# An antibody Fv against a bacterial plasmid maintenance system killer protein

The surface this Fv covers on the plasmid maintenance system killer protein is largely helical, with a tyrosine and isoleucines set among charged side chains and an acidic stretch alongside. None of these binders has been made or assayed, so all structures and binding effects here are predictions.

Target: MEIISYGNKETEIFDIDGKIGTKCKWSQVEKIARRKLDILIYGQTIEDFKIPPNNKFKWLKENLAGFASIRINDQWRIIFKINKNNQLEEVEITDYH

Starting Fv: VH: QVQLQESGPGLVKPSETLSLTCTVSGFSVSDYNNHWVRQAPGKGLEWLGVILDPEFAFYNTPFTSRLTISVDTSKNQFSLKLSSVTAADTAVYYCARPESYALDHWGQGTLVTVSS VL: EIVLTQSPDFQSVTPKEKVTITCRASQSVGRRLHWYQQKPDQSPKLLIKHVSTLDSGIPSRFSGSGSGTDFTLTINSLEAEDAATYYCQQTTVAPFTFGQGTKLEIK

Backbone model:
Amino acid sequence: MEIISYGNKETEIFDIDGKIGTKCKWSQVEKIARRKLDILIYGQTIEDFKIPPNNKFKWLKENLAGFASIRINDQWRIIFKINKNNQLEEVEITDYH
Amino acid sequence: QVQLQESGPGLVKPSETLSLTCTVSGFSVSDYNNHWVRQAPGKGLEWLGVILDPEFAFYNTPFTSRLTISVDTSKNQFSLKLSSVTAADTAVYYCARPESYALDHWGQGTLVTVSS
Amino acid sequence: EIVLTQSPDFQSVTPKEKVTITCRASQSVGRRLHWYQQKPDQSPKLLIKHVSTLDSGIPSRFSGSGSGTDFTLTINSLEAEDAATYYCQQTTVAPFTFGQGTKLEIK
């Protein structure tokens, strides 16, 4: 699916420019993060995001209602919204809390 | 030095399966999302698909029912199988490696002719 | 599927002139647009990635510009070795389509 916006700068420069920003806290998982973003970009449906079982795709609740997530590892995940045109919005690599 | 090399039969009969292998060196096949691209004689480039991991490949829409891309990490190879071929599948087939989605390394290409 | 339409399909050009090739997308592709050069009987070669970034070893006479739907490849002082077919490719939305190509020949 097409990504039309990012939730933070570090995710944006990583996805668009292929670079790790100086404030990036997830540089040690760069290769995993790249592969997980690629699943979002190459995939055409929500079902495609579920094919790797370690993605652990889910819809989030409460203050993140409307976001979905896929897992990078025990600390990091990618969160995003899916709009009515099947485009991804507010894509962000972020820590679990 | 990064290298990709296509190999496989140059002649395939109609209705049979076209099978190609890309052998890579200078990088691990598992570290990149490797692509297949083809070019019919005198025509433009056509993107066929990409392999992300052994369980996830993505194919161009016309090929979703006929195309399988696979990876063998132990041999540092990835492969293409295209079933039920016709004369329209005659092309030069390229394997390619991306850097941030741009295909910065290409194999030399191999011509596959579909003919009875 | 995103269709990329290049213009012109063919151009006969004189050495040392400035050459401009355009690529128009059927919908916005942002900045994930790349340019390739292919000489006869050779594999494609990456020239420019992400609209305007030259790949390693590409001469500075090549440049790229544009955004959204309209993109341009420019050769500022054409050399004889630049006779080739040029392709744009978008990688914003799979399938990652190519333009139909622009063939440059030297007069």
């Amino acid at each position: 699916m097409e990504i039309i916006s990012y939730g933070n700068k570090e995710t944006e420069i990583f996805d668009i420019d292929g670079k790790i920003g100086t404030k990036c806290k997830w540089s040690q998982v760069e290769k995993i993060a790249r592969r997980k973003l690629d699943i979002l970009i190459y995939g055409q449906t929500i079902e495609d995001f579920k094919i790797p079982p370690n993605n652990k795709f889910k819809w989030l609740k409460e203050n993140l209602a409307g976001f979905a997530s896929i897992r990078i590892n025990d600390q990091w995940r990618i969160i995003f919204k899916i709009n009515k045109n099947n485009q991804l919005e507010e894509v962000e690599i972020t820590d679990y809390h | 030095q990064v290298q990709l090399q296509e190999s496989g039969p140059g002649l395939v009969k109609p209705s049979e399966t076209l099978s190609l292998t890309c052998t890579v060196s200078g990088f691990s096949v598992s570290d990149y999302n490797n692509h297949w691209v083809r070019q019919a004689p005198g025509k433009g480039l056509e993107w066929l698909g990409v392999i992300l991991d052994p369980e996830f490949a993505f194919y161009n829409t016309p090929f979703t029912s006929r195309l399988t891309i696979s990876v063998d990490t132990s041999k540092n190879q990835f492969s293409l199988k295209l079933s039920s071929v016709t004369a329209a599948d005659t092309a030069v087939y390229y394997c390619a490696r991306p850097e941030s989605y741009a295909l910065d390394h290409w194999g030399q290409g191999t011509l596959v002719t579909v003919s009875s | 599927e995103i269709v990329l339409t290049q213009s012109p399909d063919f151009q006969s050009v004189t050495p040392k002139e400035k050459v401009t090739i355009t690529c128009r997308a059927s919908q916005s592709v942002g900045r994930r647009l790349h340019w390739y050069q292919q000489k006869p009987d050779q594999s494609p070669k990456l020239l420019i990635k992400h609209v305007s970034t030259l790949d390693s070893g590409i001469p500075s006479r090549f440049s790229g510009s544009g955004s959204g739907t309209d993109f341009t490849l420019t050769i500022n002082s054409l050399e004889a070795e630049d006779a080739a077919t040029y392709y744009c490719q978008q990688t914003t939305v799979a399938p990652f389509t190519f333009g139909q190509g622009t063939k440059l020949e030297i007069k």

HC and LC mark the binder's heavy and light chains, and residues without a prefix belong to the target. Numbering is sequential along each chain.

At the start, Y42 is surrounded by HC H35, HC V50, HC L52, HC F58, LC A94 and LC F96. HC Y101 hydrogen-bonds to R34 and D38, while the CDR-L1 arginines face D15 and D17. Each candidate is built on the best design so far, called the reference, and compared with it.

## The CDR3 loops and the helical face

HC S100L, in CDR-H3, comes out ahead in the prediction and becomes the reference. The serine only grazes D17 and G18, whereas leucine lies against both. Glycine leaves the backbone accessible, and the larger side chain probably helps by covering it.

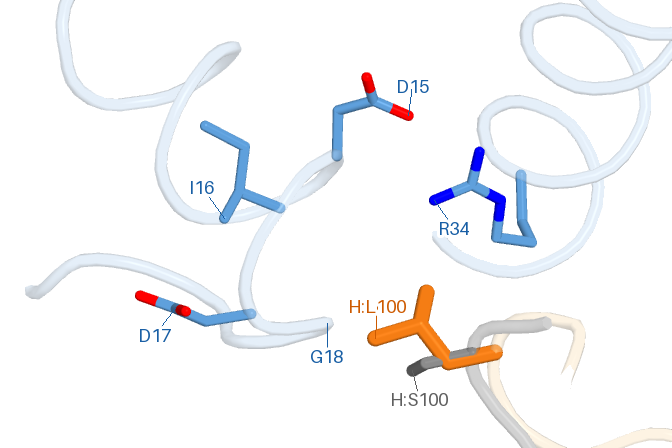
HC S100L beside D17, G18 and R34, with the old side chain gray, the new one orange and target residues blue. Each close-up shows one of several predicted models, with close polar atoms joined by dashes; the text counts only contacts that most of the models share.

LC V93R, in CDR-L3, finishes level and is not kept. A glancing contact with E2 becomes a salt bridge. Elsewhere, HC Y101 stops packing against R34 and LC R32 no longer sits near that like charge, so gains and losses may cancel.

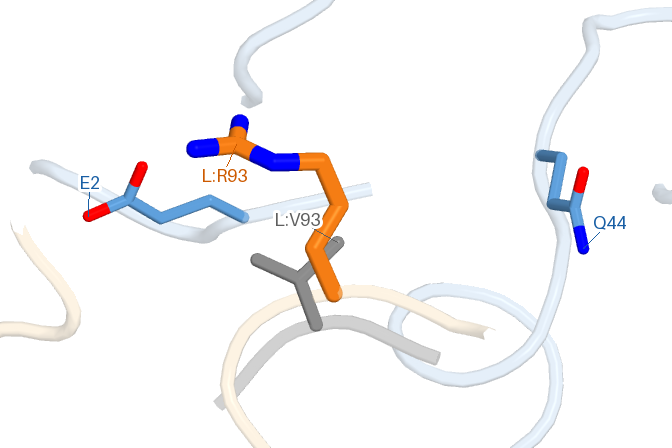
LC V93R with target E2 and Q44.

The candidate HC V50M + HC Y101L falls behind. Methionine in CDR-H2 meets Y42 as valine does. Leucine in CDR-H3 still touches D38 and I41 but cannot make the tyrosine's hydrogen bonds to R34 and D38, and the bond from HC N33 to D38 also goes. Losing this polar network is a plausible cost, though the two edits cannot be separated.

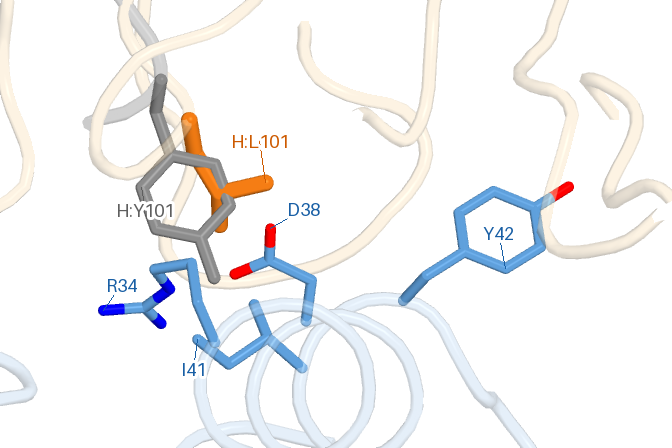
HC Y101L with target R34, D38, I41 and Y42.

## Around the acidic stretch

LC R31N, in CDR-L1, leaves the prediction unchanged and is set aside. Although the arginine pairs with D17 in the starting Fv, it has no lasting contact in the reference, and asparagine merely brushes I16. Little seems to be at stake either way.

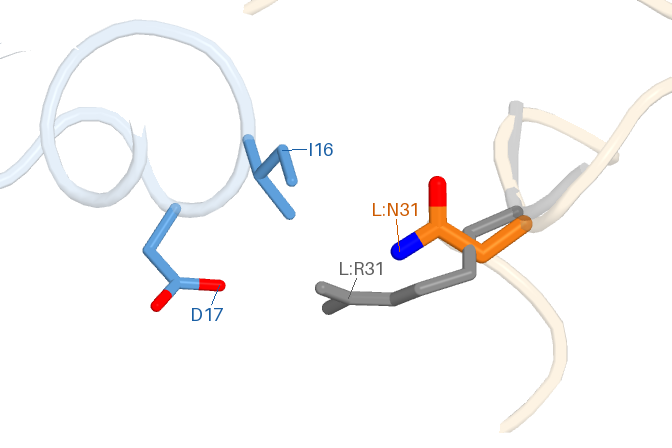
LC R31N near target I16 and D17.

With HC L100E + LC R31Y, the design comes out behind. Glutamate gives up the leucine's packing on D17 and G18 and brings a negative charge toward an aspartate, while the tyrosine only skims D15 and I16. Since the light-chain position has already tolerated a change, the glutamate is the likelier cause.

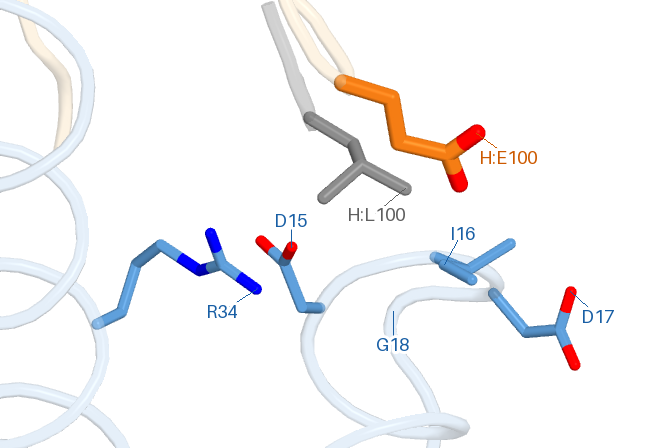
HC L100E beside target D15 through G18 and R34.

HC L100S + LC A94Y lands far behind. The complex cannot be placed reliably, so there are no new contacts to read. Serine alone would simply restore the starting Fv, which does have a defined interface, and that points to the tyrosine. LC A94, in CDR-L3, sits against Y42 and makes a backbone hydrogen bond to Q44, probably with no room for a ring.

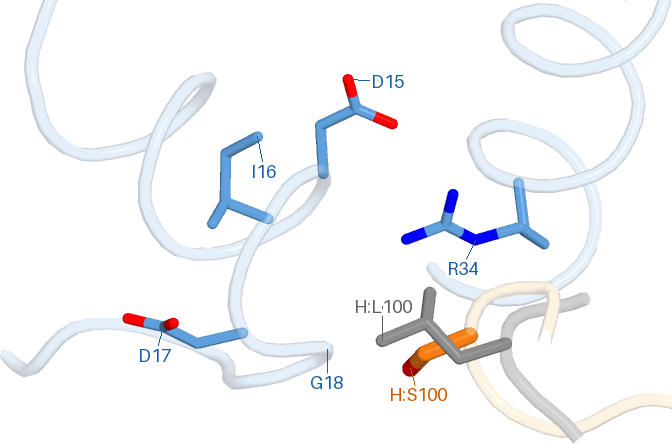
HC L100S with target D17, G18 and R34.

## The rim of the site

HC E55Y, in CDR-H2, draws level, and the reference stands. Glutamate is only just within reach of I51, P52 and P53, and tyrosine makes an equally faint contact with I51. LC A94 picks up packing on Q44, but the new ring apparently finds little to cover.

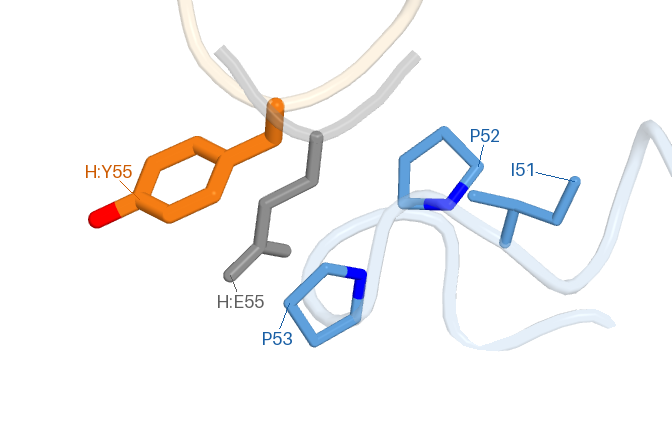
HC E55Y near target I51, P52 and P53.

The prediction is about the same for LC R31Y + LC T92F, so neither edit carries forward. Tyrosine now rests on I16, phenylalanine takes over the threonine's contact with E2, and LC R32 gains a hydrogen bond to the I16 backbone. These positions seem to accommodate aromatic rings without rewarding them.

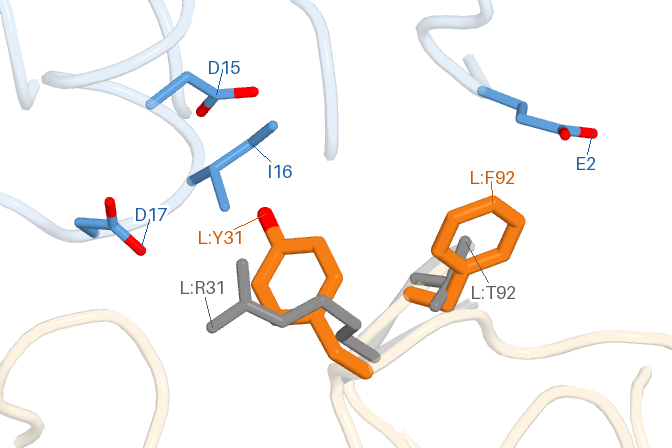
LC R31Y + LC T92F with target E2, D15, I16 and D17.

## The Y42 pocket and its flanks

HC P98S, near the base of CDR-H3, comes out far ahead in the prediction and is the new reference. Proline makes no sustained target contact, serine scarcely reaches Y42, and HC H35 loses its hydrogen bond to that tyrosine. The contacts do not explain so large a gain. Releasing proline's backbone restraint may let the loop settle better.

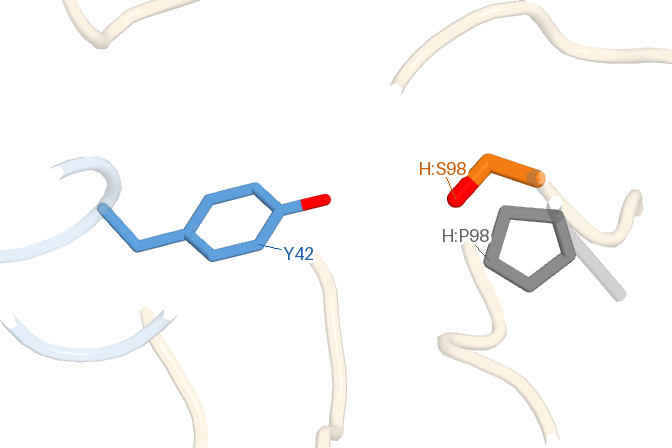
HC P98S and target Y42.

HC F56K + HC F58A, both in CDR-H2, ties with the reference and is dropped. Lysine keeps the packing on I39 and I51, loses P52, and engages D48 through a salt bridge and a hydrogen bond to its backbone. Alanine retains Y42 but loses Q44. Meanwhile, framework HC W47 meets Y42 and HC E55 meets P52, so the new interactions may compensate for the missing rings.

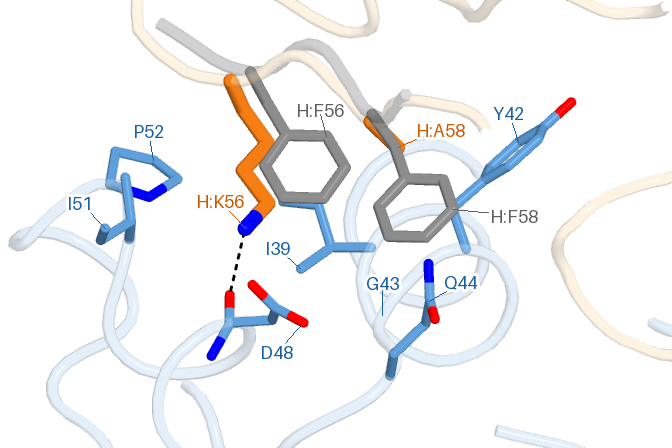
HC F56K + HC F58A among target I39, Y42, Q44, D48, I51 and P52.

HC L100N puts the design behind. In this reference, leucine packs against D17, G18 and R34, while asparagine makes only light contact across the same patch. The two side chains are similar in size, which suggests that leucine's nonpolar surface matters as well as its reach.

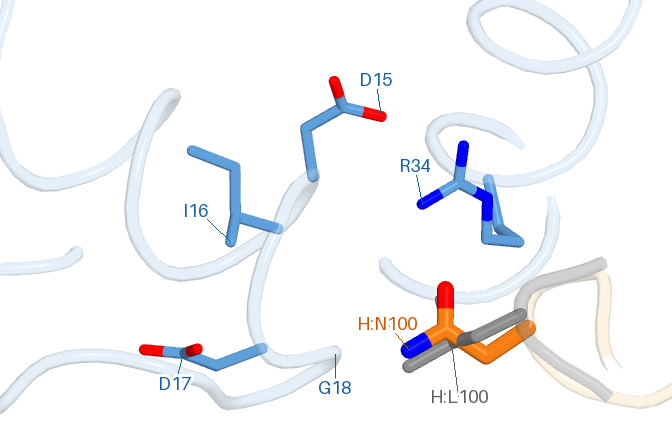
HC L100N beside target D15 through G18 and R34.

LC V93R + LC F96V moves ahead, and both CDR-L3 edits enter the reference. Arginine replaces packing on E2 with a salt bridge. The new valine largely withdraws from Y42, while HC W47 gains contact with that ring and HC F58 with I39. The arginine alone makes no difference on an earlier reference, so the gain could come from repacking the pocket, from the pair together, or from the changed background.

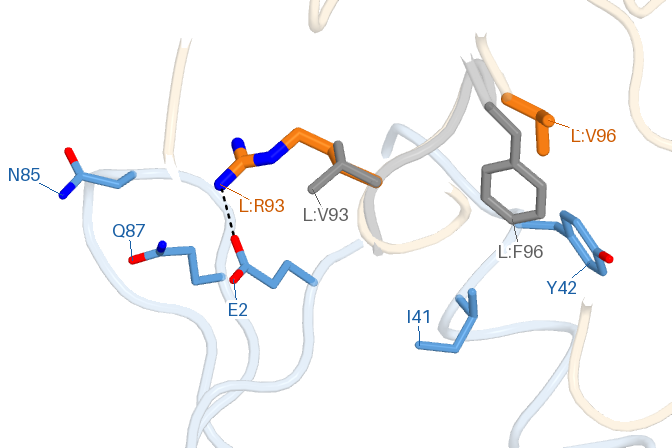
LC V93R + LC F96V with target E2, I41, Y42, N85 and Q87.

HC V50Y comes out far behind, with no dependable binding arrangement predicted. Valine lies directly against Y42, and a tyrosine here would probably compete for the space the target's ring occupies. The earlier candidate with methionine, also larger than valine, is consistent with limited room, though it carries a second edit.

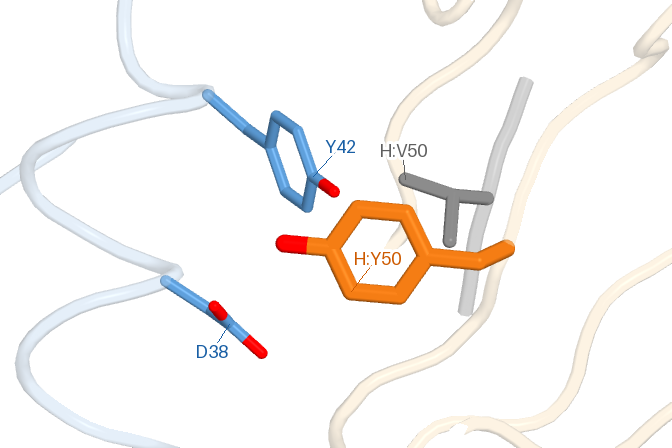
HC V50Y with target D38 and Y42.

## The surface near D15, R34 and D38

HC V29I + HC L100S trails the reference. Neither valine nor isoleucine at the CDR-H1 position holds a contact with the target. Serine forfeits the leucine's packing on G18 and R34, and LC R32 loses its hydrogen bond to the D15 backbone. The earlier direct comparison of serine and leucine suggests that this exchange is responsible.

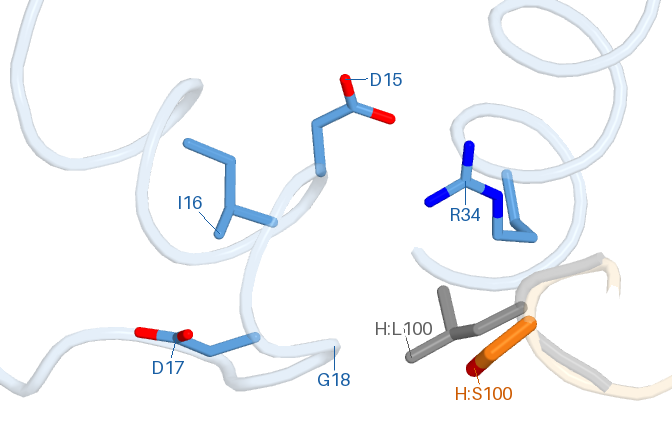
HC L100S alongside target D15, G18 and R34.

For LC R32L, the prediction is essentially level, and arginine stays. Leucine abandons the salt bridge and backbone hydrogen bond to D15, and HC L100 loses contact with R34. However, neighbouring LC R31 now pairs with D15 and leans on I16, apparently standing in for the missing charge.

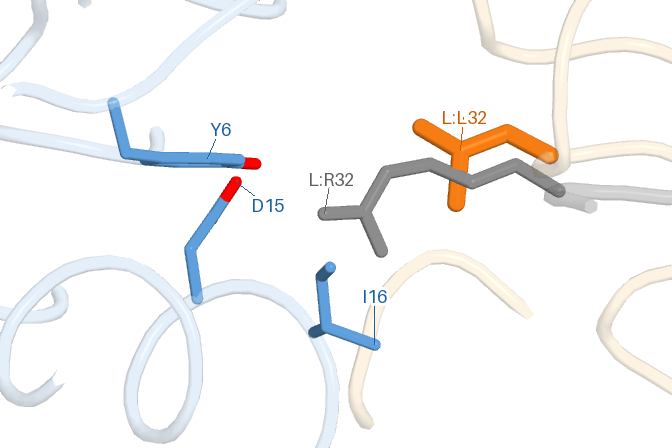
LC R32L near target Y6, D15 and I16.

HC N33D, in CDR-H1, comes out neither ahead nor behind and is not adopted. A hydrogen bond to D38 gives way to a close approach of like charges, and HC L100 again slips off R34. Both changes look unfavourable, so the contacts leave this tolerance unexplained.

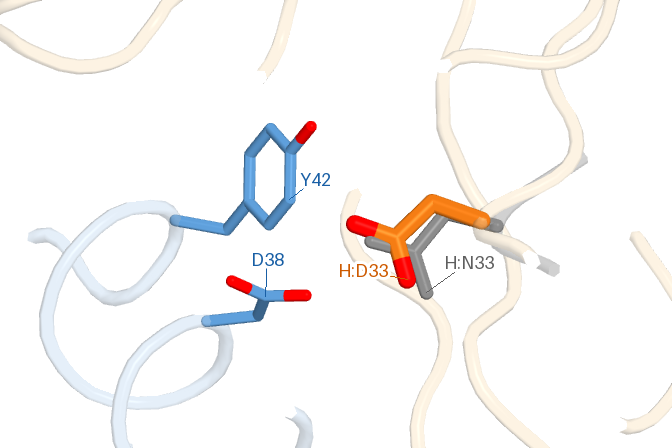
HC N33D with target D38 and Y42.

## The interface as a whole

The best design carries HC P98S + HC S100L + LC V93R + LC F96V. It comes out far ahead of the start in the prediction, with a confidently modelled interface.

Final Fv: VH: QVQLQESGPGLVKPSETLSLTCTVSGFSVSDYNNHWVRQAPGKGLEWLGVILDPEFAFYNTPFTSRLTISVDTSKNQFSLKLSSVTAADTAVYYCARSELYALDHWGQGTLVTVSS VL: EIVLTQSPDFQSVTPKEKVTITCRASQSVGRRLHWYQQKPDQSPKLLIKHVSTLDSGIPSRFSGSGSGTDFTLTINSLEAEDAATYYCQQTTRAPVTFGQGTKLEIK

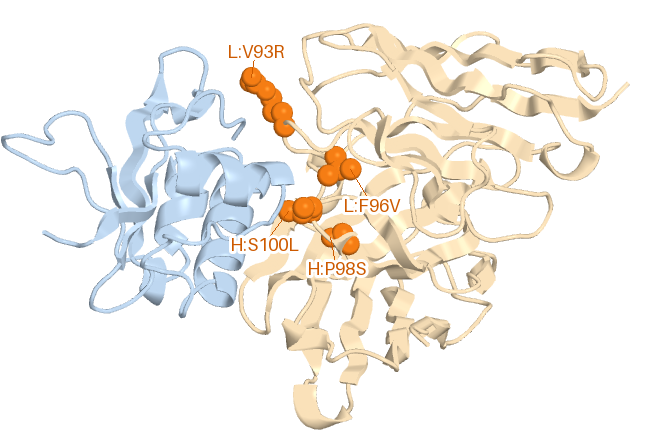
The whole final complex, with the target pale blue, the binder pale orange and side chains that differ from the start as orange spheres.

The predictions favor a binder that encloses Y42 without crowding it. HC H35, HC W47, HC V50, HC L52, HC F58, HC Y101 and LC A94 line that pocket, with compact side chains preferred at HC 50 and LC 94. Along the helix, they favor keeping HC Y101, which combines packing with hydrogen bonds to R34 and D38. In the same loop, they prefer nonpolar leucine at HC 100 to cover G18 and R34, and strongly prefer serine to proline at HC 98.

On the light chain, arginine at LC 93 facing E2 is favored together with valine at LC 96, and either CDR-L1 arginine appears able to serve D15. Extra rings or salt bridges at the rim bring no predicted binding gain by themselves. The changes to avoid are tyrosine at HC 50 and probably at LC 94, and small polar or acidic side chains at HC 100.